# Shaping a helical minibinder to a DUF3788 protein

A tryptophan stands out on the sheet of the target, a DUF3788 domain-containing protein, with other hydrophobic side chains nearby and charged ones around the rim. A 92-residue minibinder meets this surface mainly through its first and third helices.

Target sequence: MSYERLLNKEQKPGEEQIVKTIGENAPLWLDMRTFIEAHYDFVPEVVFFTKKYGWTIRYRKSGKTLVYLFPEAGAFSILLVLGRKEAEKAEEIKSQLNSKVRSVFENTEQLHDGRWLWIRVLSKSDVESVKLLLQSKRKSIKV

Starting binder: HAFMSEEERARALAELMAEFFRFAFETRRELKEDAIEDLREEGDPEEAEELEEEEENMTEEELEEELRQLLEDAEKRFRMMLEFFGDPDEQQ

Predicted structure:
Amino acid sequence: MSYERLLNKEQKPGEEQIVKTIGENAPLWLDMRTFIEAHYDFVPEVVFFTKKYGWTIRYRKSGKTLVYLFPEAGAFSILLVLGRKEAEKAEEIKSQLNSKVRSVFENTEQLHDGRWLWIRVLSKSDVESVKLLLQSKRKSIKV
Amino acid sequence: HAFMSEEERARALAELMAEFFRFAFETRRELKEDAIEDLREEGDPEEAEELEEEEENMTEEELEEELRQLLEDAEKRFRMMLEFFGDPDEQQ
């Protein structure tokens, strides 16, 4: 099954279109967005990257990026980039990640531009694992 | 082949790589600034100042090495991204 991204640069997506595109897995998307906005003061921004990546929602604050969310047909993907210290914190909690997300973390090389974790979110367990990784990158400022 | 020549595919790939390299460069810059800010706020603010001065005063040799590291890392990340999303031109 192809998880097509929103690739039309001329059609900036709104939340209704995103939810419709994700379809049955839209509750996972909403869970992730609600968590980020409740726990962090990063601001979402809808950005078109390229015809290959399509539209993304990027959470940024003061020139720093927390996470990228890529809406897709039937799902969404995330890009989370961990610096070296952030990856050390994630190492401490990796046993709490589900097997899929843990495998991505363990098999992604730590380079000078960080550890780039690409994860397609398909389950509630995926959402919970990504939440743990987000907290390894930045401490929650709430609750 | 029916909808894109090999030359057109190579050019499209090069353009995608260039766009991705800019993205990777911005990401690396953000991580460096985060590390310096962490030193300033929770670690050693004198070391943070030294790192900023070193960045401002990099030699040609240091800049060449940093560029080489950037390009090497970005190429690896580009391949990973292509594998993750798949190449639309490779689909039947």

All structures and binding effects described here are computed, not measured. Each candidate is compared with the parent, the best design so far. Changes are always made in the binder.

## Candidate 1

R to L at position 28, with P to G at position 88, reduces predicted binding. In helix 1, R28 lies against target D113, and leucine touches H112 as well. Loop position 88 has no lasting contact either way. Elsewhere, binder R77 loses its hydrogen bond to the backbone of target E109. Either change could be responsible.

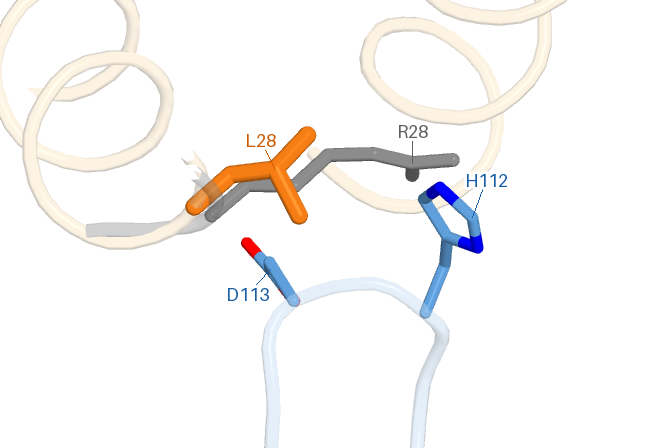
R to L at position 28 beside target H112 and D113, with the old side chain gray, the new one orange and target residues blue. Here and below, any dashes link polar atoms that lie close in one sampled model; the text counts only contacts that most of the models share.

## Candidate 2

R to F at position 28 and M to D at position 80 improve predicted binding, and this candidate becomes the parent. F28 rests on target H112 and D113, while position 80 in helix 3 gives up a faint contact with T108 and W116. Leucine reached the same partners as F28, so a flat ring may fit better, but neither change is tested alone.

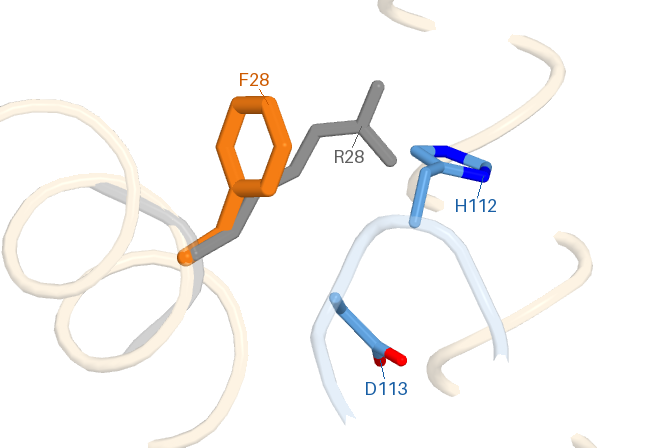
R to F at position 28, with target H112 and D113.

## Candidate 3

With E to L at position 19, the candidate is expected to be a weaker binder. E19, in helix 1, only grazes target T50 and K51. Leucine settles against F49 and T50, but binder L16 loses touch with target K52. Added hydrophobic contact is no guarantee of a gain.

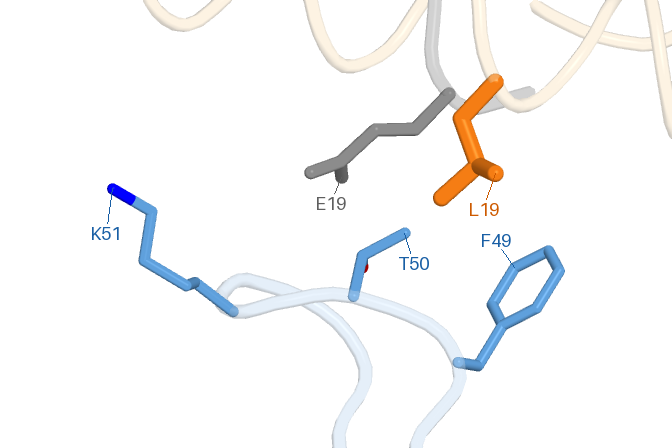
E to L at position 19, with target F49, T50 and K51.

## Candidate 4

E to D at position 26 leaves predicted binding essentially unchanged, and the parent stays. The shorter acid loses the salt bridge from helix 1 to target R60, which suggests that this pairing contributes little.

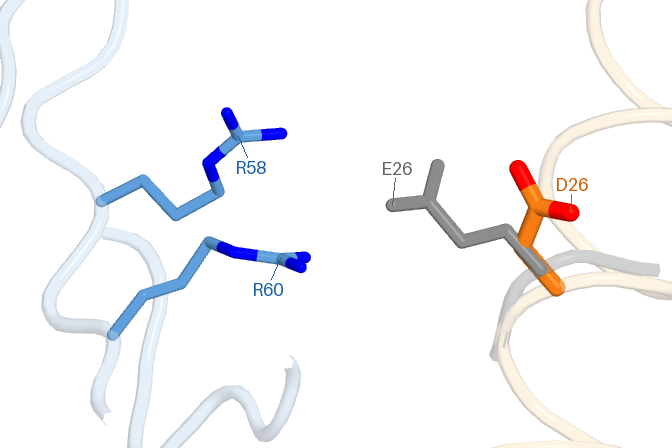
E to D at position 26, with target R58 and R60.

## Candidate 5

D to Q at position 34, combined with F to E at position 84, scores below the parent. D34, in helix 1, forms salt bridges with target K64 and R138. Neutral glutamine retains only packing on K64 and a hydrogen bond to R138. In helix 3, F84 covers target S77, W118, I119 and R120, whereas glutamate finds no stable partner. Both losses could matter.

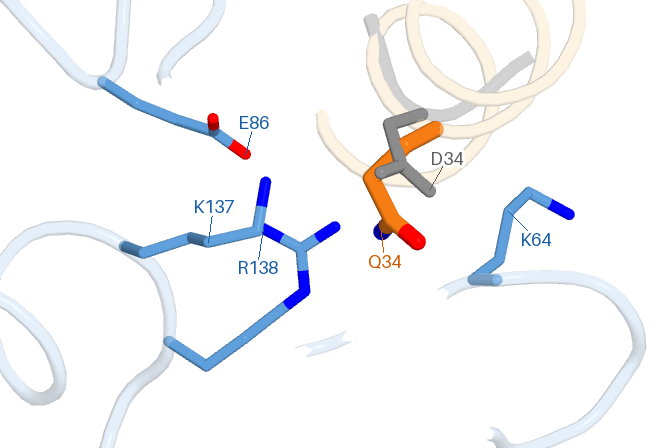
D to Q at position 34, with target K64, E86, K137 and R138.

## Candidate 6

E to W at position 30 is expected to reduce affinity sharply. From helix 1, E30 pairs with target R60, lies against K64 and hydrogen-bonds to T65, including its backbone. Tryptophan merely leans on T65. A bulky, uncharged ring apparently cannot replace a carboxylate in this polar site.

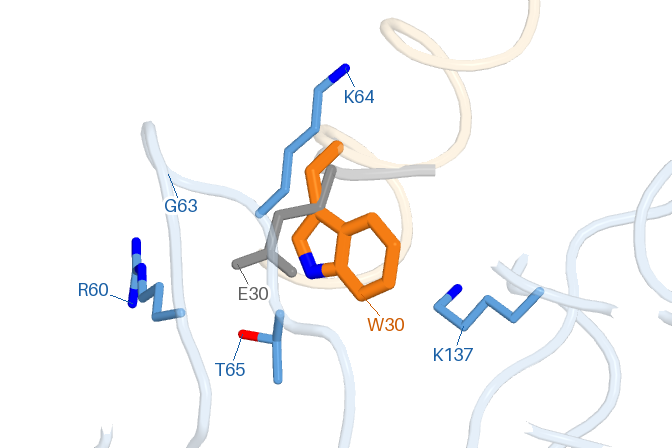
E to W at position 30, with target R60, G63, K64, T65 and K137.

## Candidate 7

After E to Q at position 33, predicted binding is about the same, so the parent is kept. This helix 1 glutamate touches target K64 without a salt bridge, and glutamine lets go of it. The contact appears dispensable.

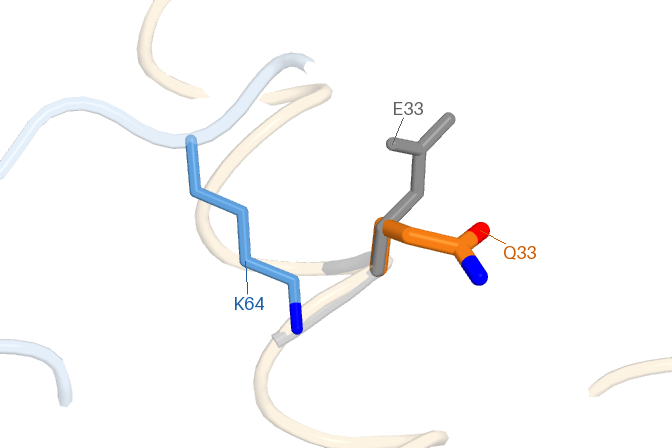
E to Q at position 33, with target K64.

## Candidate 8

F to Y at position 28 and L to P at position 70 together score level with the parent and are not adopted. Tyrosine stays on target H112 but leaves D113. L70 only brushes H112, and proline makes no lasting contact. Proline usually strains a helix, yet the pair shows no net cost, and the contacts do not say why.

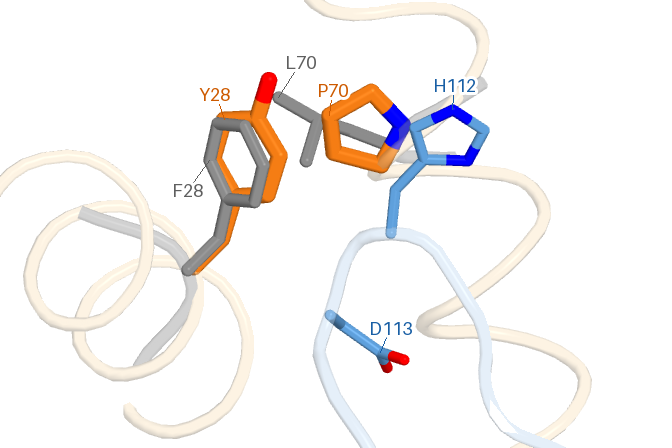
F to Y at position 28 and L to P at position 70, with target H112 and D113.

## Candidate 9

Predicted binding is reduced by D to E at position 38 together with D to N at position 73. E38 gives helix 1 a new salt bridge to target K89. In helix 3, N73 removes a like-charge pairing with target D113 but loses the hydrogen bonds that D73 makes to H112. Those bonds may outweigh the gains, although binder E26 also parts from target R60.

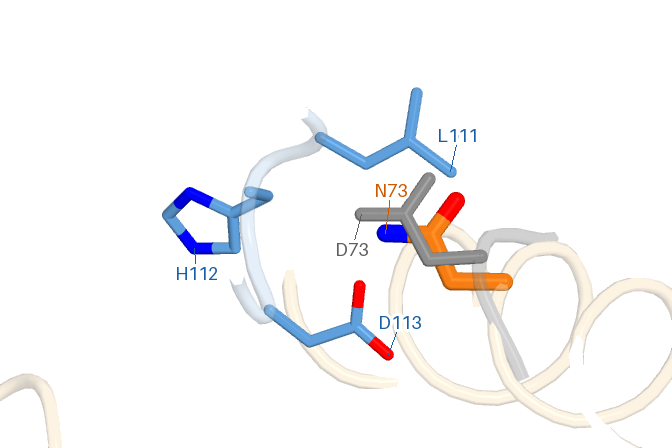
D to N at position 73, with target L111, H112 and D113.

## Candidate 10

T to V at position 27 is expected to enhance affinity, giving a new parent. Both side chains sit on helix 1 against target V81 and W116. Valine has nearly the shape of threonine, with a methyl replacing the hydroxyl. It probably avoids burying a polar group against these hydrophobic partners.

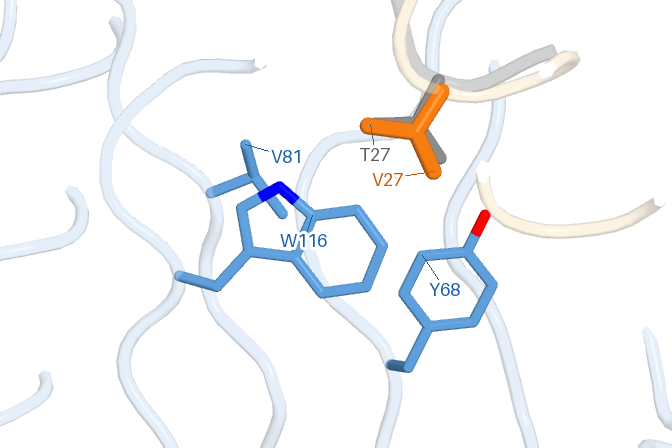
T to V at position 27, with target Y68, V81 and W116.

## Candidate 11

The candidate with F to M at position 23 scores below the parent. F23 projects from helix 1 among target F49, Y68, L79 and W116. Methionine keeps the aromatic neighbors but loses L79, suggesting that a broad, rigid ring fills this space better than a flexible chain.

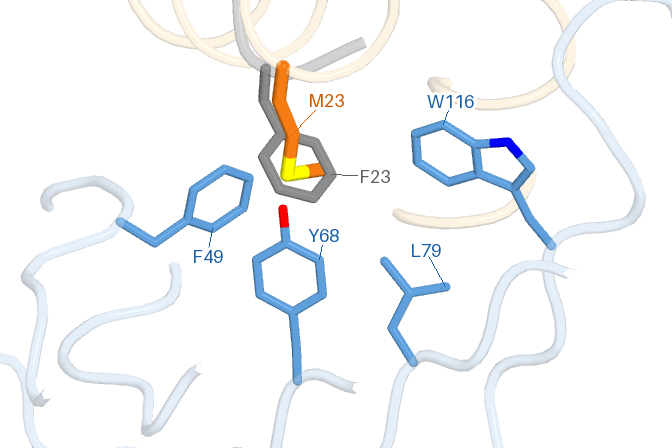
F to M at position 23, with target F49, Y68, L79 and W116.

## Candidate 12

E to Q at position 30, alongside A to S at position 74, is expected to give a weaker binder. Q30 keeps the hydrogen bond to the backbone of target T65 but loses the other bond to T65 and the salt bridge to R60. Position 74, in helix 3, just skims target D113 before and after. The missing carboxylate is the likelier cause, consistent with candidate 6.

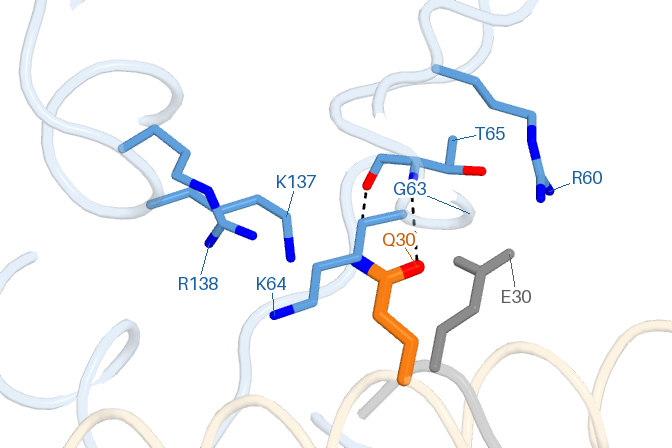
E to Q at position 30, with target R60, G63, K64, T65, K137 and R138.

## Candidate 13

F to M at position 84 and F to N at position 85 greatly reduce predicted binding. M84 holds none of the old ring's contacts around target W118. Binder F85 lies against target R5, Y53, F70 and W118, while asparagine hardly reaches K52. The end of helix 3 seems to lose its aromatic grip, though each ring's share is unknown.

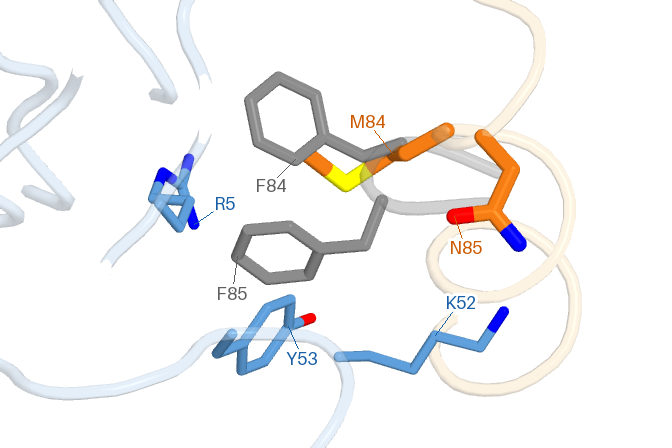
F to M at position 84 and F to N at position 85, with the old binder laid onto the new pose near target R5, K52 and Y53.

## Candidate 14

D to A at position 73 with F to L at position 84 scores far below the parent. Alanine still touches target L111 and D113 but loses the hydrogen bonds to the backbone of H112 and D113. L84 makes no sustained contact with the target. This comparison cannot separate the two effects.

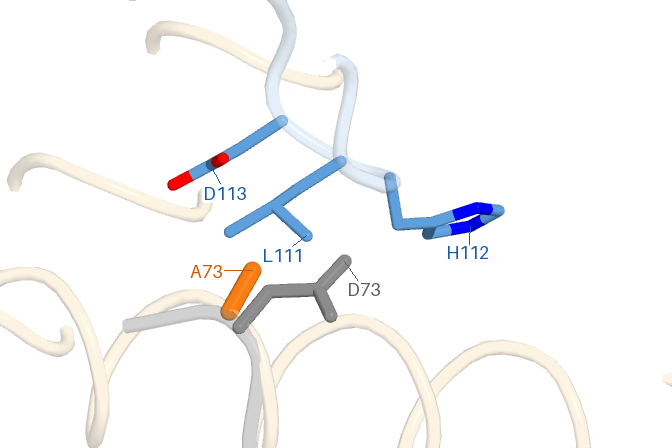
D to A at position 73, with target L111, H112 and D113.

## Candidate 15

F to L at position 84, on its own, is expected to make a much weaker binder. Leucine keeps target W118 but loses S77, I119 and R120. This change could therefore account for the drop in candidate 14. With glutamate and methionine also failing to hold the patch, the breadth of the ring seems to matter beyond its hydrophobicity.

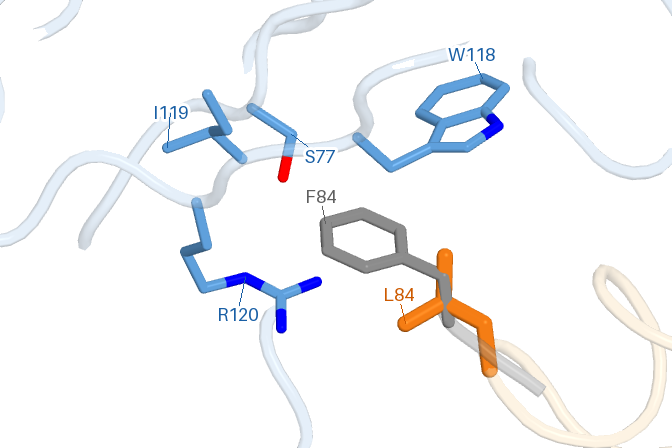
F to L at position 84, with target S77, W118, I119 and R120.

## Candidate 16

R to I at position 77 improves predicted binding and is carried forward. On helix 3, arginine forms a salt bridge with target D113 and hydrogen bonds to the backbone of E109 and G114. Isoleucine gives these up but stays against L111 and W116. Meanwhile, binder F28 reaches target W116, and binder K76 pairs with target E109. A compact hydrophobic residue may suit this spot better than a charge that must shed water.

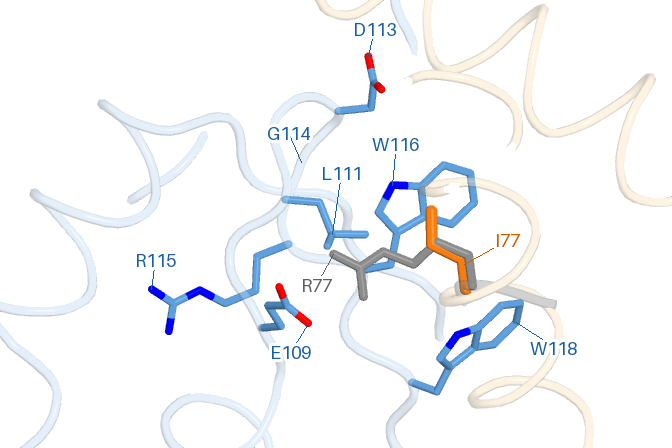
R to I at position 77, with target E109, L111, D113, G114, W116 and W118.

## The resulting design

Candidate 16 is the best overall, scoring far above the start with a confidently predicted interface. It carries V27, F28, I77 and D80.

Final binder: HAFMSEEERARALAELMAEFFRFAFEVFRELKEDAIEDLREEGDPEEAEELEEEEENMTEEELEEELRQLLEDAEKIFRDMLEFFGDPDEQQ

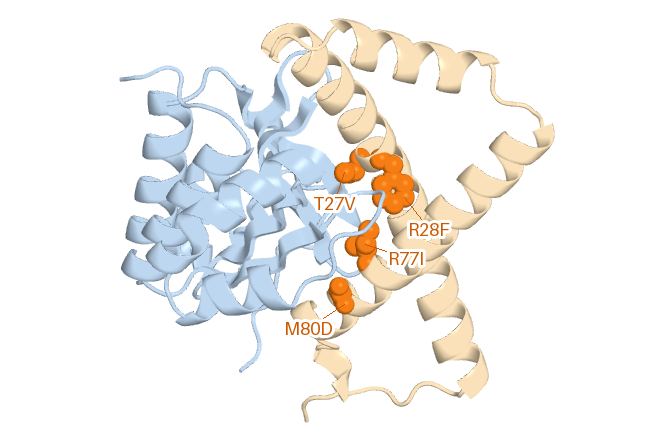
The final complex, with the target pale blue, the binder pale orange and side chains that differ from the start as orange spheres.

## What the target wants

The predictions favor hydrophobic side chains around target W116: phenylalanine at binder position 23, valine at 27 and isoleucine at 77. An aromatic ring at 28 also appears suitable, though it is never tested alone. Near target W118, they favor phenylalanine at 84 and probably at 85.

At the polar rim, they favor glutamate at binder position 30, facing target R60 and T65. Aspartates at 34 and 73 look worth keeping, on the weaker evidence of paired changes. Binder positions 26 and 33 tolerate the conservative changes tried.

The models argue against replacing the rings at 23 and 84 with aliphatic chains, putting a bulky neutral residue at 30, or placing leucine at 19. The single changes that raise predicted affinity both remove polar groups from beside the target's hydrophobic center.